# A minibinder along a strand of a bacterial G domain-containing protein

The surface covered by this binder is an exposed strand of a bacterial G domain-containing protein, together with the helix end and loop leading into it. All structures and outcomes here are computed, so they are predictions that no measurement has verified.

Target sequence: MQTNQPPQNLLVAVLGHRKSGKSYTWNTLFGRTVKTGTKERRLYFNSTEYTSVYLVSGSSEERQAYVGDLIKVKNPRIVLCSIQYVAHAMKTFNYFVDRGYSMYVHWLNPGWDDQGGYHDEHQLGPKILSMHSMLGKRSGKVDAEARVGEMRHYIYDWAKGKDLVHG

Starting binder, 79 residues: LERELAPMLRRLMRAVIREGPGAFVYEDDGRRATIRVELPDGRAIVERTVSEDDVTWRSMPPAEFERLIARAIRAARAQ

Backbone model:
Amino acid sequence: MQTNQPPQNLLVAVLGHRKSGKSYTWNTLFGRTVKTGTKERRLYFNSTEYTSVYLVSGSSEERQAYVGDLIKVKNPRIVLCSIQYVAHAMKTFNYFVDRGYSMYVHWLNPGWDDQGGYHDEHQLGPKILSMHSMLGKRSGKVDAEARVGEMRHYIYDWAKGKDLVHG
Amino acid sequence: LERELAPMLRRLMRAVIREGPGAFVYEDDGRRATIRVELPDGRAIVERTVSEDDVTWRSMPPAEFERLIARAIRAARAQ
Repeated sequence: MQTNQPPQNLLVAVLGHRKSGKSYTWNTLFGRTVKTGTKERRLYFNSTEYTSVYLVSGSSEERQAYVGDLIKVKNPRIVLCSIQYVAHAMKTFNYFVDRGYSMYVHWLNPGWDDQGGYHDEHQLGPKILSMHSMLGKRSGKVDAEARVGEMRHYIYDWAKGKDLVHG
Repeated sequence: LERELAPMLRRLMRAVIREGPGAFVYEDDGRRATIRVELPDGRAIVERTVSEDDVTWRSMPPAEFERLIARAIRAARAQ
């Protein structure tokens, strides 16, 4: 159920097949190997400025789990989430929409292990774009630094505009 | 975000005013880009296509799109 107020939370998602580069994206963003935890962590934009984020690195679809069970913090303002490209991935997107999240999605197409680009057979694109969203199709066949830079810049601007940047 | 789109949004705005929603092709920074604006079901969808593997869509309410375009026009005129 959508409220009349603007979205107060941000979902940053990487969407793709198994071995498409989802975890590699997060490792590149943080500059080190990171895994799903039970608490928020700091994402640094520079030596002093940071924002709090909640990371779901292994997708709920790959874990055969409900994404709500993987999020152990009440109302995380920014969630970084891996989502597998499958028909029922919309359950994960709907979880966040129902909780007031705007969406920033990188769709790795082709992903690292894909033979080439693929058609949006599950129509996830139109469904995501029916929400308040940004959807970027990006290649998982190339180094992640450029697309991660885009992502970091987007998160910074969004967080700054919500007064969520500390330091 | 606005900084990255401002030059293209100025050109897009003029085309939208003259011709209505559609696809507009630009060469930007030595690369071709296509900007498509659609208003399906009361939403504005702005598409930027740089290559087959580099496409960005933004979906927003019409009022937000109007504010985005107005801001971009003001920024362009201040130069």

The site runs from target Leu129 to Ser139. The binder lays its fourth strand alongside, with Val55, Trp57 and Ser59 pairing backbone to backbone with target Lys137, Leu135 and Ser133. Binder Asp54 forms a salt bridge with target Arg138, Glu64 hydrogen-bonds to target His132, and Arg43 reaches target Ser130 and Met131. Each step mutates the parent, the best design up to that point.

## Step 1: Glu2Arg, Ile35Leu

Once arginine in place of Glu2 and leucine in place of Ile35 are adopted, the binder is predicted to bind much more loosely. Neither original residue, in the first helix and second strand respectively, holds the target steadily, yet the variant cannot be placed with confidence. An effect on the binder's fold is possible, but the contacts offer no explanation. The parent stays.

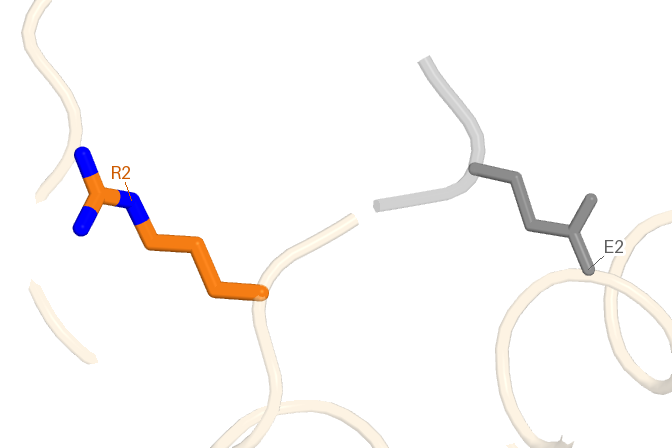
Arginine in place of Glu2, overlaid on the parent's pose, with the old side chain gray and the new one orange; target residues, blue in close-ups, are too distant to appear. In every panel, a dashed line is a polar contact in that particular model; the text goes by what most predictions agree on, which may be fewer bonds.

## Step 2: Glu4Asp, Arg31Ala, Val55Ile

Under aspartate in place of Glu4, alanine in place of Arg31 and isoleucine in place of Val55, predicted affinity moves sharply downward. In the parent, Glu4 grazes target His153, Arg31 has no lasting contact, and Val55 lies against target Lys137. The variant has no reliable pose, and no single mutation can be blamed. All three are dropped.

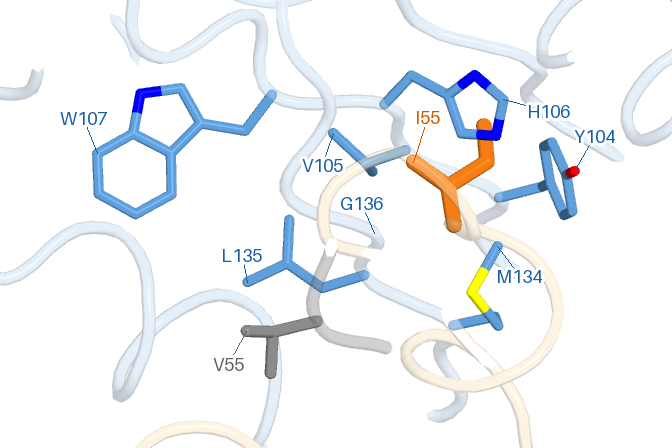
Isoleucine in place of Val55, overlaid on the parent's pose, with target Tyr104 to Trp107 and Met134 to Gly136.

## Step 3: Pro21Glu, Val25Ile, Asp54Asn

Note: glutamate in place of Pro21, isoleucine in place of Val25 and asparagine in place of Asp54 are together expected to strengthen the complex greatly. Asn54 trades the salt bridge to target Arg138 for a hydrogen bond and still rests against it, so a negative charge appears unnecessary here. Positions 21 and 25, in the first strand, stay clear of the target but might improve the fold. The credit cannot be divided, and all three enter the new parent.

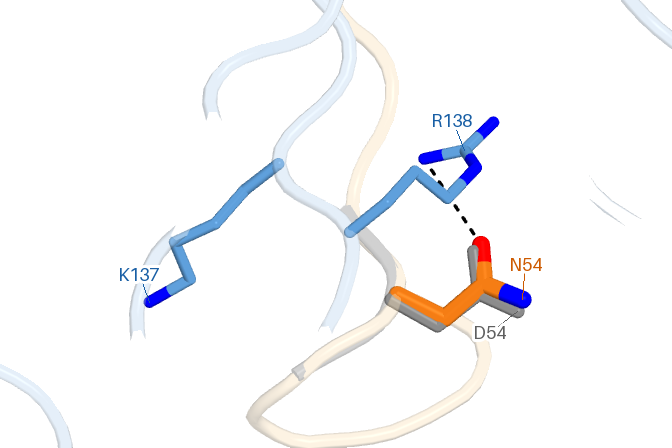
Asparagine in place of Asp54, with target Lys137 and Arg138.

## Step 4: Glu52Asp, Trp57Arg, Met60Glu

With aspartate in place of Glu52, arginine in place of Trp57 and glutamate in place of Met60, the binder is modelled to bind far more loosely. The parent's Glu52 makes a backbone hydrogen bond to target Lys137, Met60 brushes target His132, and Trp57 covers target Leu129, Leu135 and Lys137. No dependable pose remains. Putting a positive charge beside two leucines and a lysine is a plausible cause, though it is not tested alone. The parent is kept.

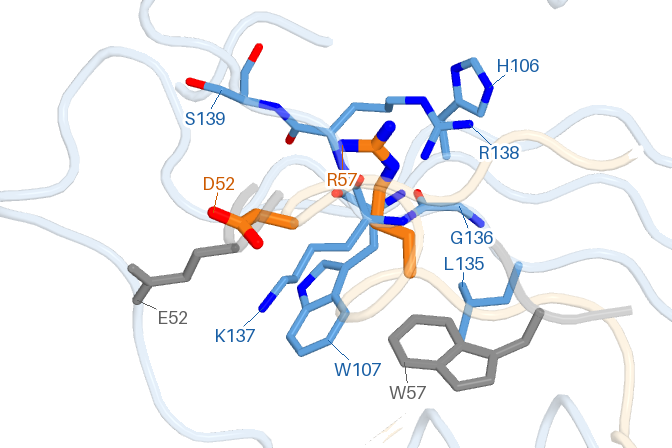
Arginine in place of Trp57 and aspartate in place of Glu52, overlaid on the parent's pose, with target His106, Trp107 and Leu135 to Ser139.

## Step 5: Glu19Asp, Val55Ile

Under aspartate in place of Glu19 and isoleucine in place of Val55, computed affinity moves upward. Ile55 keeps valine's backbone bonds to target Lys137 and Arg138 and its packing against Lys137. Both side chains are beta-branched and suit a strand, and the extra carbon may cover the lysine's aliphatic stem better. Helical position 19 has no steady contact before or after, although it may contribute. Both are carried forward, and step 2 evidently does not rule out isoleucine.

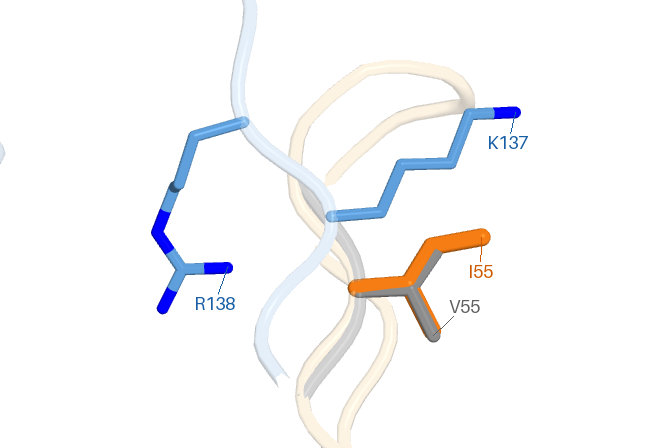
Isoleucine in place of Val55, with target Lys137 and Arg138.

## Step 6: Leu1Met, Ala70Arg

Note: methionine in place of Leu1 and arginine in place of Ala70 are expected to leave the complex about unchanged. Neither the chain's first position nor position 70 in the second helix engages the target in either design, which fits the result. Neither mutation is retained.

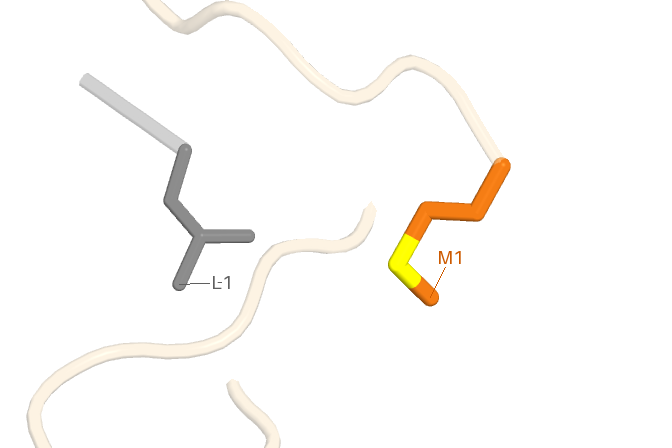
Methionine in place of Leu1, with the parent overlaid on the new pose and no target residue within range.

## Step 7: Arg11Ala, Met13Ala, Ala70Arg

Once alanine in place of Arg11, alanine in place of Met13 and arginine in place of Ala70 are adopted, predicted binding is much looser. These positions lack steady target contacts before and after. Since Arg70 is tolerated in step 6, suspicion falls on the alanines, which may remove packing that supports the first helix. The parent stays.

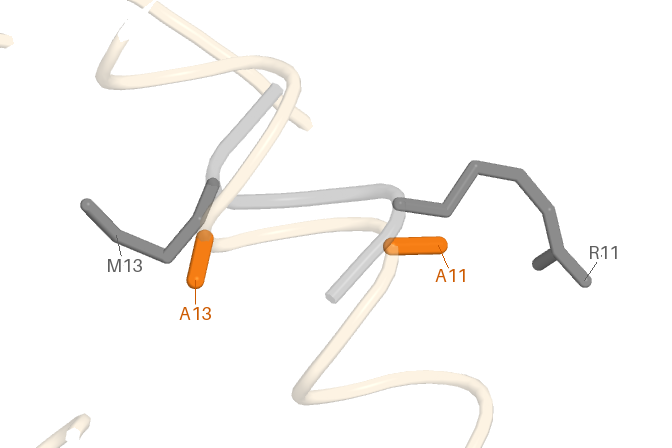
Alanines in place of Arg11 and Met13, with no target residue near enough to draw.

## Step 8: Arg43Ala, Arg58Lys

Under alanine in place of Arg43 and lysine in place of Arg58, modelled affinity falls steeply. The parent's Arg43, in a loop, only skims target Leu129 to His132, and alanine loses that touch. Lys58 lies against target Met134 as arginine does, but binder Glu64 loses its hydrogen bond to target His132. One or both arginines may help organize this end of the interface. Both are kept.

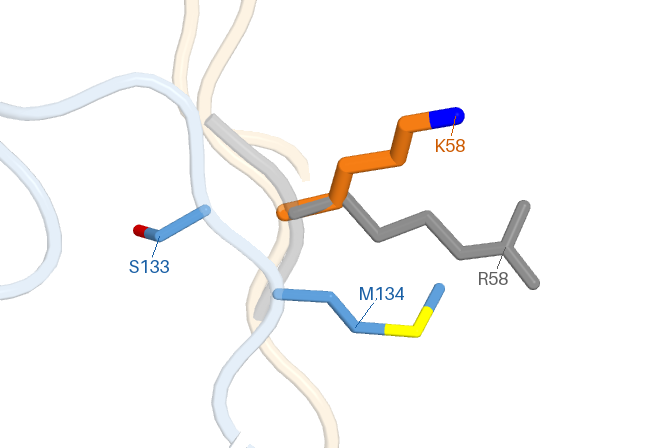
Lysine in place of Arg58, with target Ser133 and Met134.

## Step 9: Arg43Leu, Ile55Tyr

Note: leucine in place of Arg43 and tyrosine in place of Ile55 are expected to weaken the complex greatly. The variant has no trustworthy pose. Leucine cannot offer side-chain hydrogen bonds near target Ser130, and a tyrosine ring may fit poorly where isoleucine meets target Lys137; either could matter. The parent is unchanged.

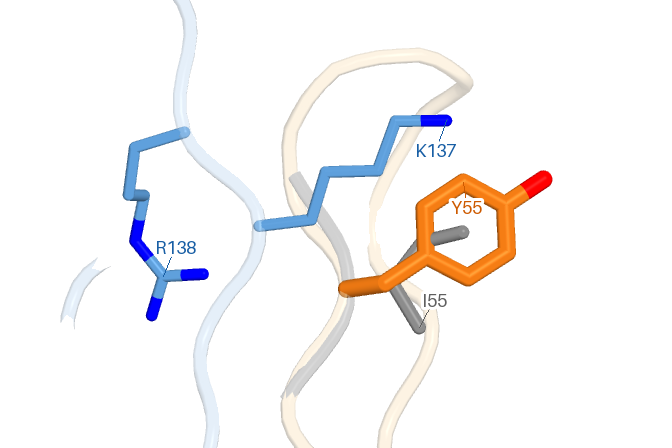
Tyrosine in place of Ile55, with target Lys137 and Arg138.

## Step 10: Asn54Asp, Ile55Val

With aspartate in place of Asn54 and valine in place of Ile55, the binder is predicted to bind far more loosely. Restoring these two starting residues opposite target Arg138 and Lys137 leaves the placement uncertain, despite the chance of a salt bridge. The mutations at 19, 21 and 25 are still present, so the earlier gains seem to depend on Asn54, Ile55 or both. The parent keeps the pair.

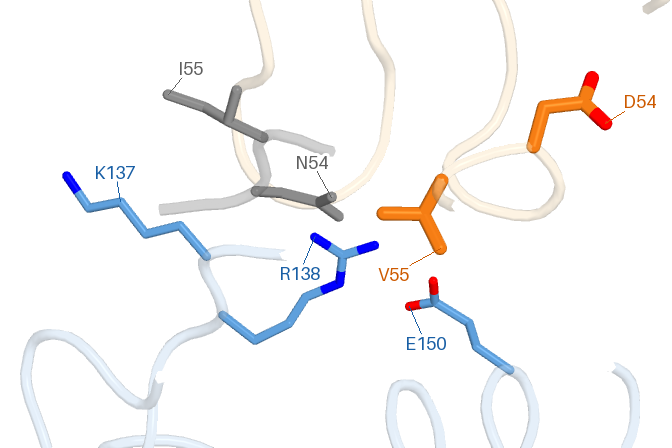
Valine in place of Ile55 and aspartate in place of Asn54, overlaid on the parent's pose, with target Lys137, Arg138 and Glu150.

## Step 11: Arg43Gly, Arg58Pro, Glu64Arg

Under glycine in place of Arg43, proline in place of Arg58 and arginine in place of Glu64, predicted affinity drops a long way. No convincing pose is found. Glycine may loosen the loop, proline tends to distort a strand like the one beside target Met134, and arginine reverses the charge that meets target His132. These effects cannot be separated, and the variant is set aside.

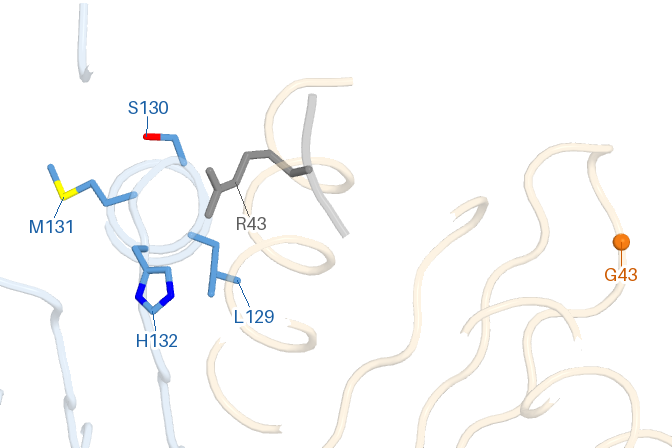
Glycine in place of Arg43, overlaid on the parent's pose, with target Leu129 to His132.

## Step 12: Arg43Lys, Arg58Glu, Glu64Gln

Note: lysine in place of Arg43, glutamate in place of Arg58 and glutamine in place of Glu64 are expected to weaken the complex severely. Lys43 gains a hydrogen bond to the backbone of target Ser130, binder Ser59 gains one to that of target Ser133, and Glu58 still rests on target Met134. Gln64, however, only grazes target His132, which glutamate both bonds to and leans on. That loss may outweigh the new bonds. The parent stays.

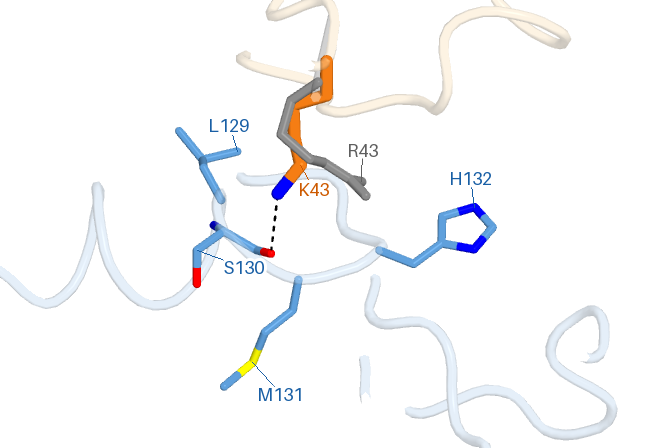
Lysine in place of Arg43, with target Leu129 to His132.

## Step 13: Trp57Tyr, Glu64Asp

Once tyrosine in place of Trp57 and aspartate in place of Glu64 are adopted, the binder is computed to bind more loosely. Tyr57 preserves the backbone pairing and the contacts with target Leu129 and Leu135, but no longer covers Lys137. Asp64 keeps the charge yet loses target His132, presumably for lack of reach. Either smaller side chain could account for the decline, and neither is kept.

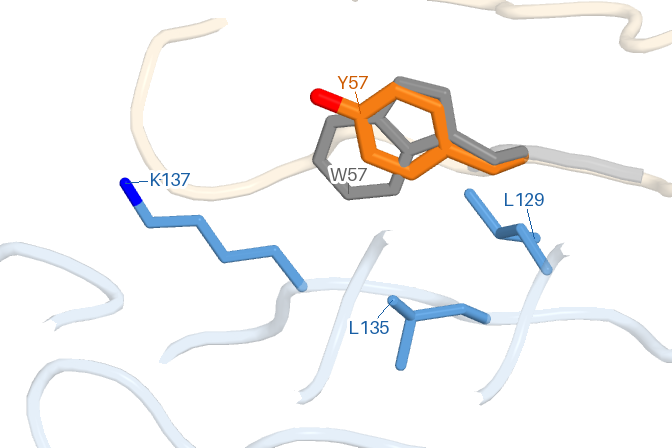
Tyrosine in place of Trp57, with target Leu129, Leu135 and Lys137.

## Step 14: Ser59Glu, Pro61Gln

Under glutamate in place of Ser59 and glutamine in place of Pro61, expected affinity moves far downward. The parent's Ser59 hydrogen-bonds to the backbone of target Leu129 and Met131, while Pro61 lightly touches target His132. The variant lacks a credible pose, possibly because glutamate is too long and charged for serine's niche, though losing the rigid proline could also count. The parent is retained.

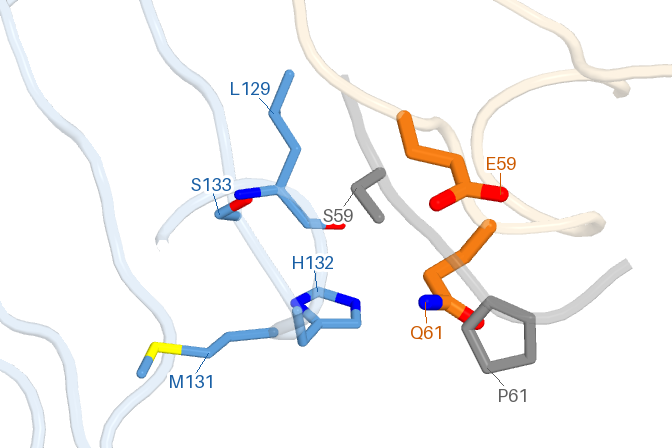
Glutamate in place of Ser59 and glutamine in place of Pro61, overlaid on the parent's pose, with target Leu129 and Met131 to Ser133.

## Step 15: Arg43His, Arg58Lys

Note: histidine in place of Arg43 and lysine in place of Arg58 are expected to weaken the complex greatly. His43 gains a hydrogen bond to the backbone of target Ser130, while Lys58 only brushes target Ser133 and Met134. As in step 12, that bond does not rescue the variant. Positions 43 and 58 change together here, so their roles remain unresolved, and the parent stays.

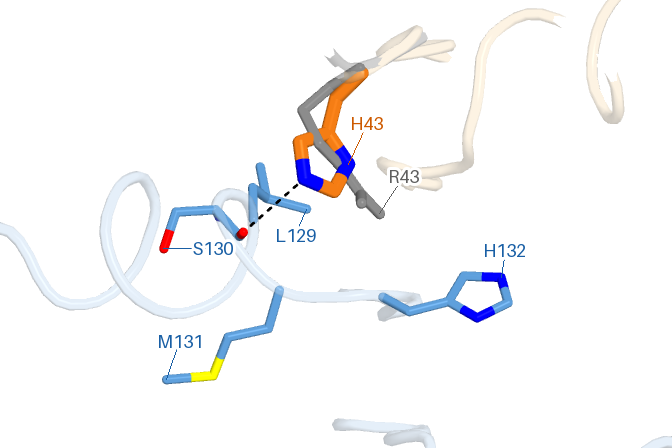
Histidine in place of Arg43, with target Leu129 to His132.

## The final design and what the target wants

The best design comes from step 5 and carries Asp19, Glu21, Ile25, Asn54 and Ile55. Its interface is modelled with confidence, and it is predicted to bind much more tightly than the start.

Final binder: LERELAPMLRRLMRAVIRDGEGAFIYEDDGRRATIRVELPDGRAIVERTVSEDNITWRSMPPAEFERLIARAIRAARAQ

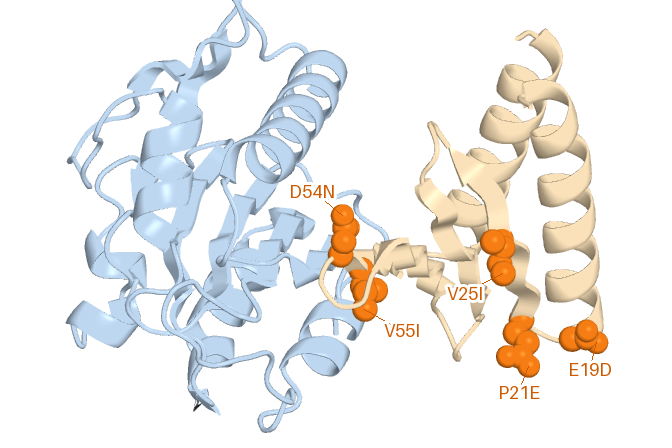
The final complex, with the target pale blue, the binder pale orange and side chains that differ from the start as orange spheres.

The predictions favor a binder strand paired with target Ser133 to Lys137, with binder positions 52 to 59 and 64 carrying the interface. They prefer neutral, polar Asn54 beside target Arg138 together with branched, hydrophobic Ile55 against target Lys137. Position 57 suits a broad aromatic, with tryptophan spanning target Leu129, Leu135 and Lys137. Small, polar Ser59 meets the target backbone, and Glu64 has the length and charge to hold target His132. Binder Thr56 and Arg58 cover target Met134, while Glu52 and Asp53 add backbone bonds to target Lys137 and Ser139.

The predictions disfavor variants with charge at 57 or 59, tyrosine at 55, proline at 58, or a shorter, neutral or positive residue at 64. They also favor keeping Arg43, and keeping Arg11 and Met13 away from the interface. Because every mutation arrives with others, these preferences are inferences from combinations.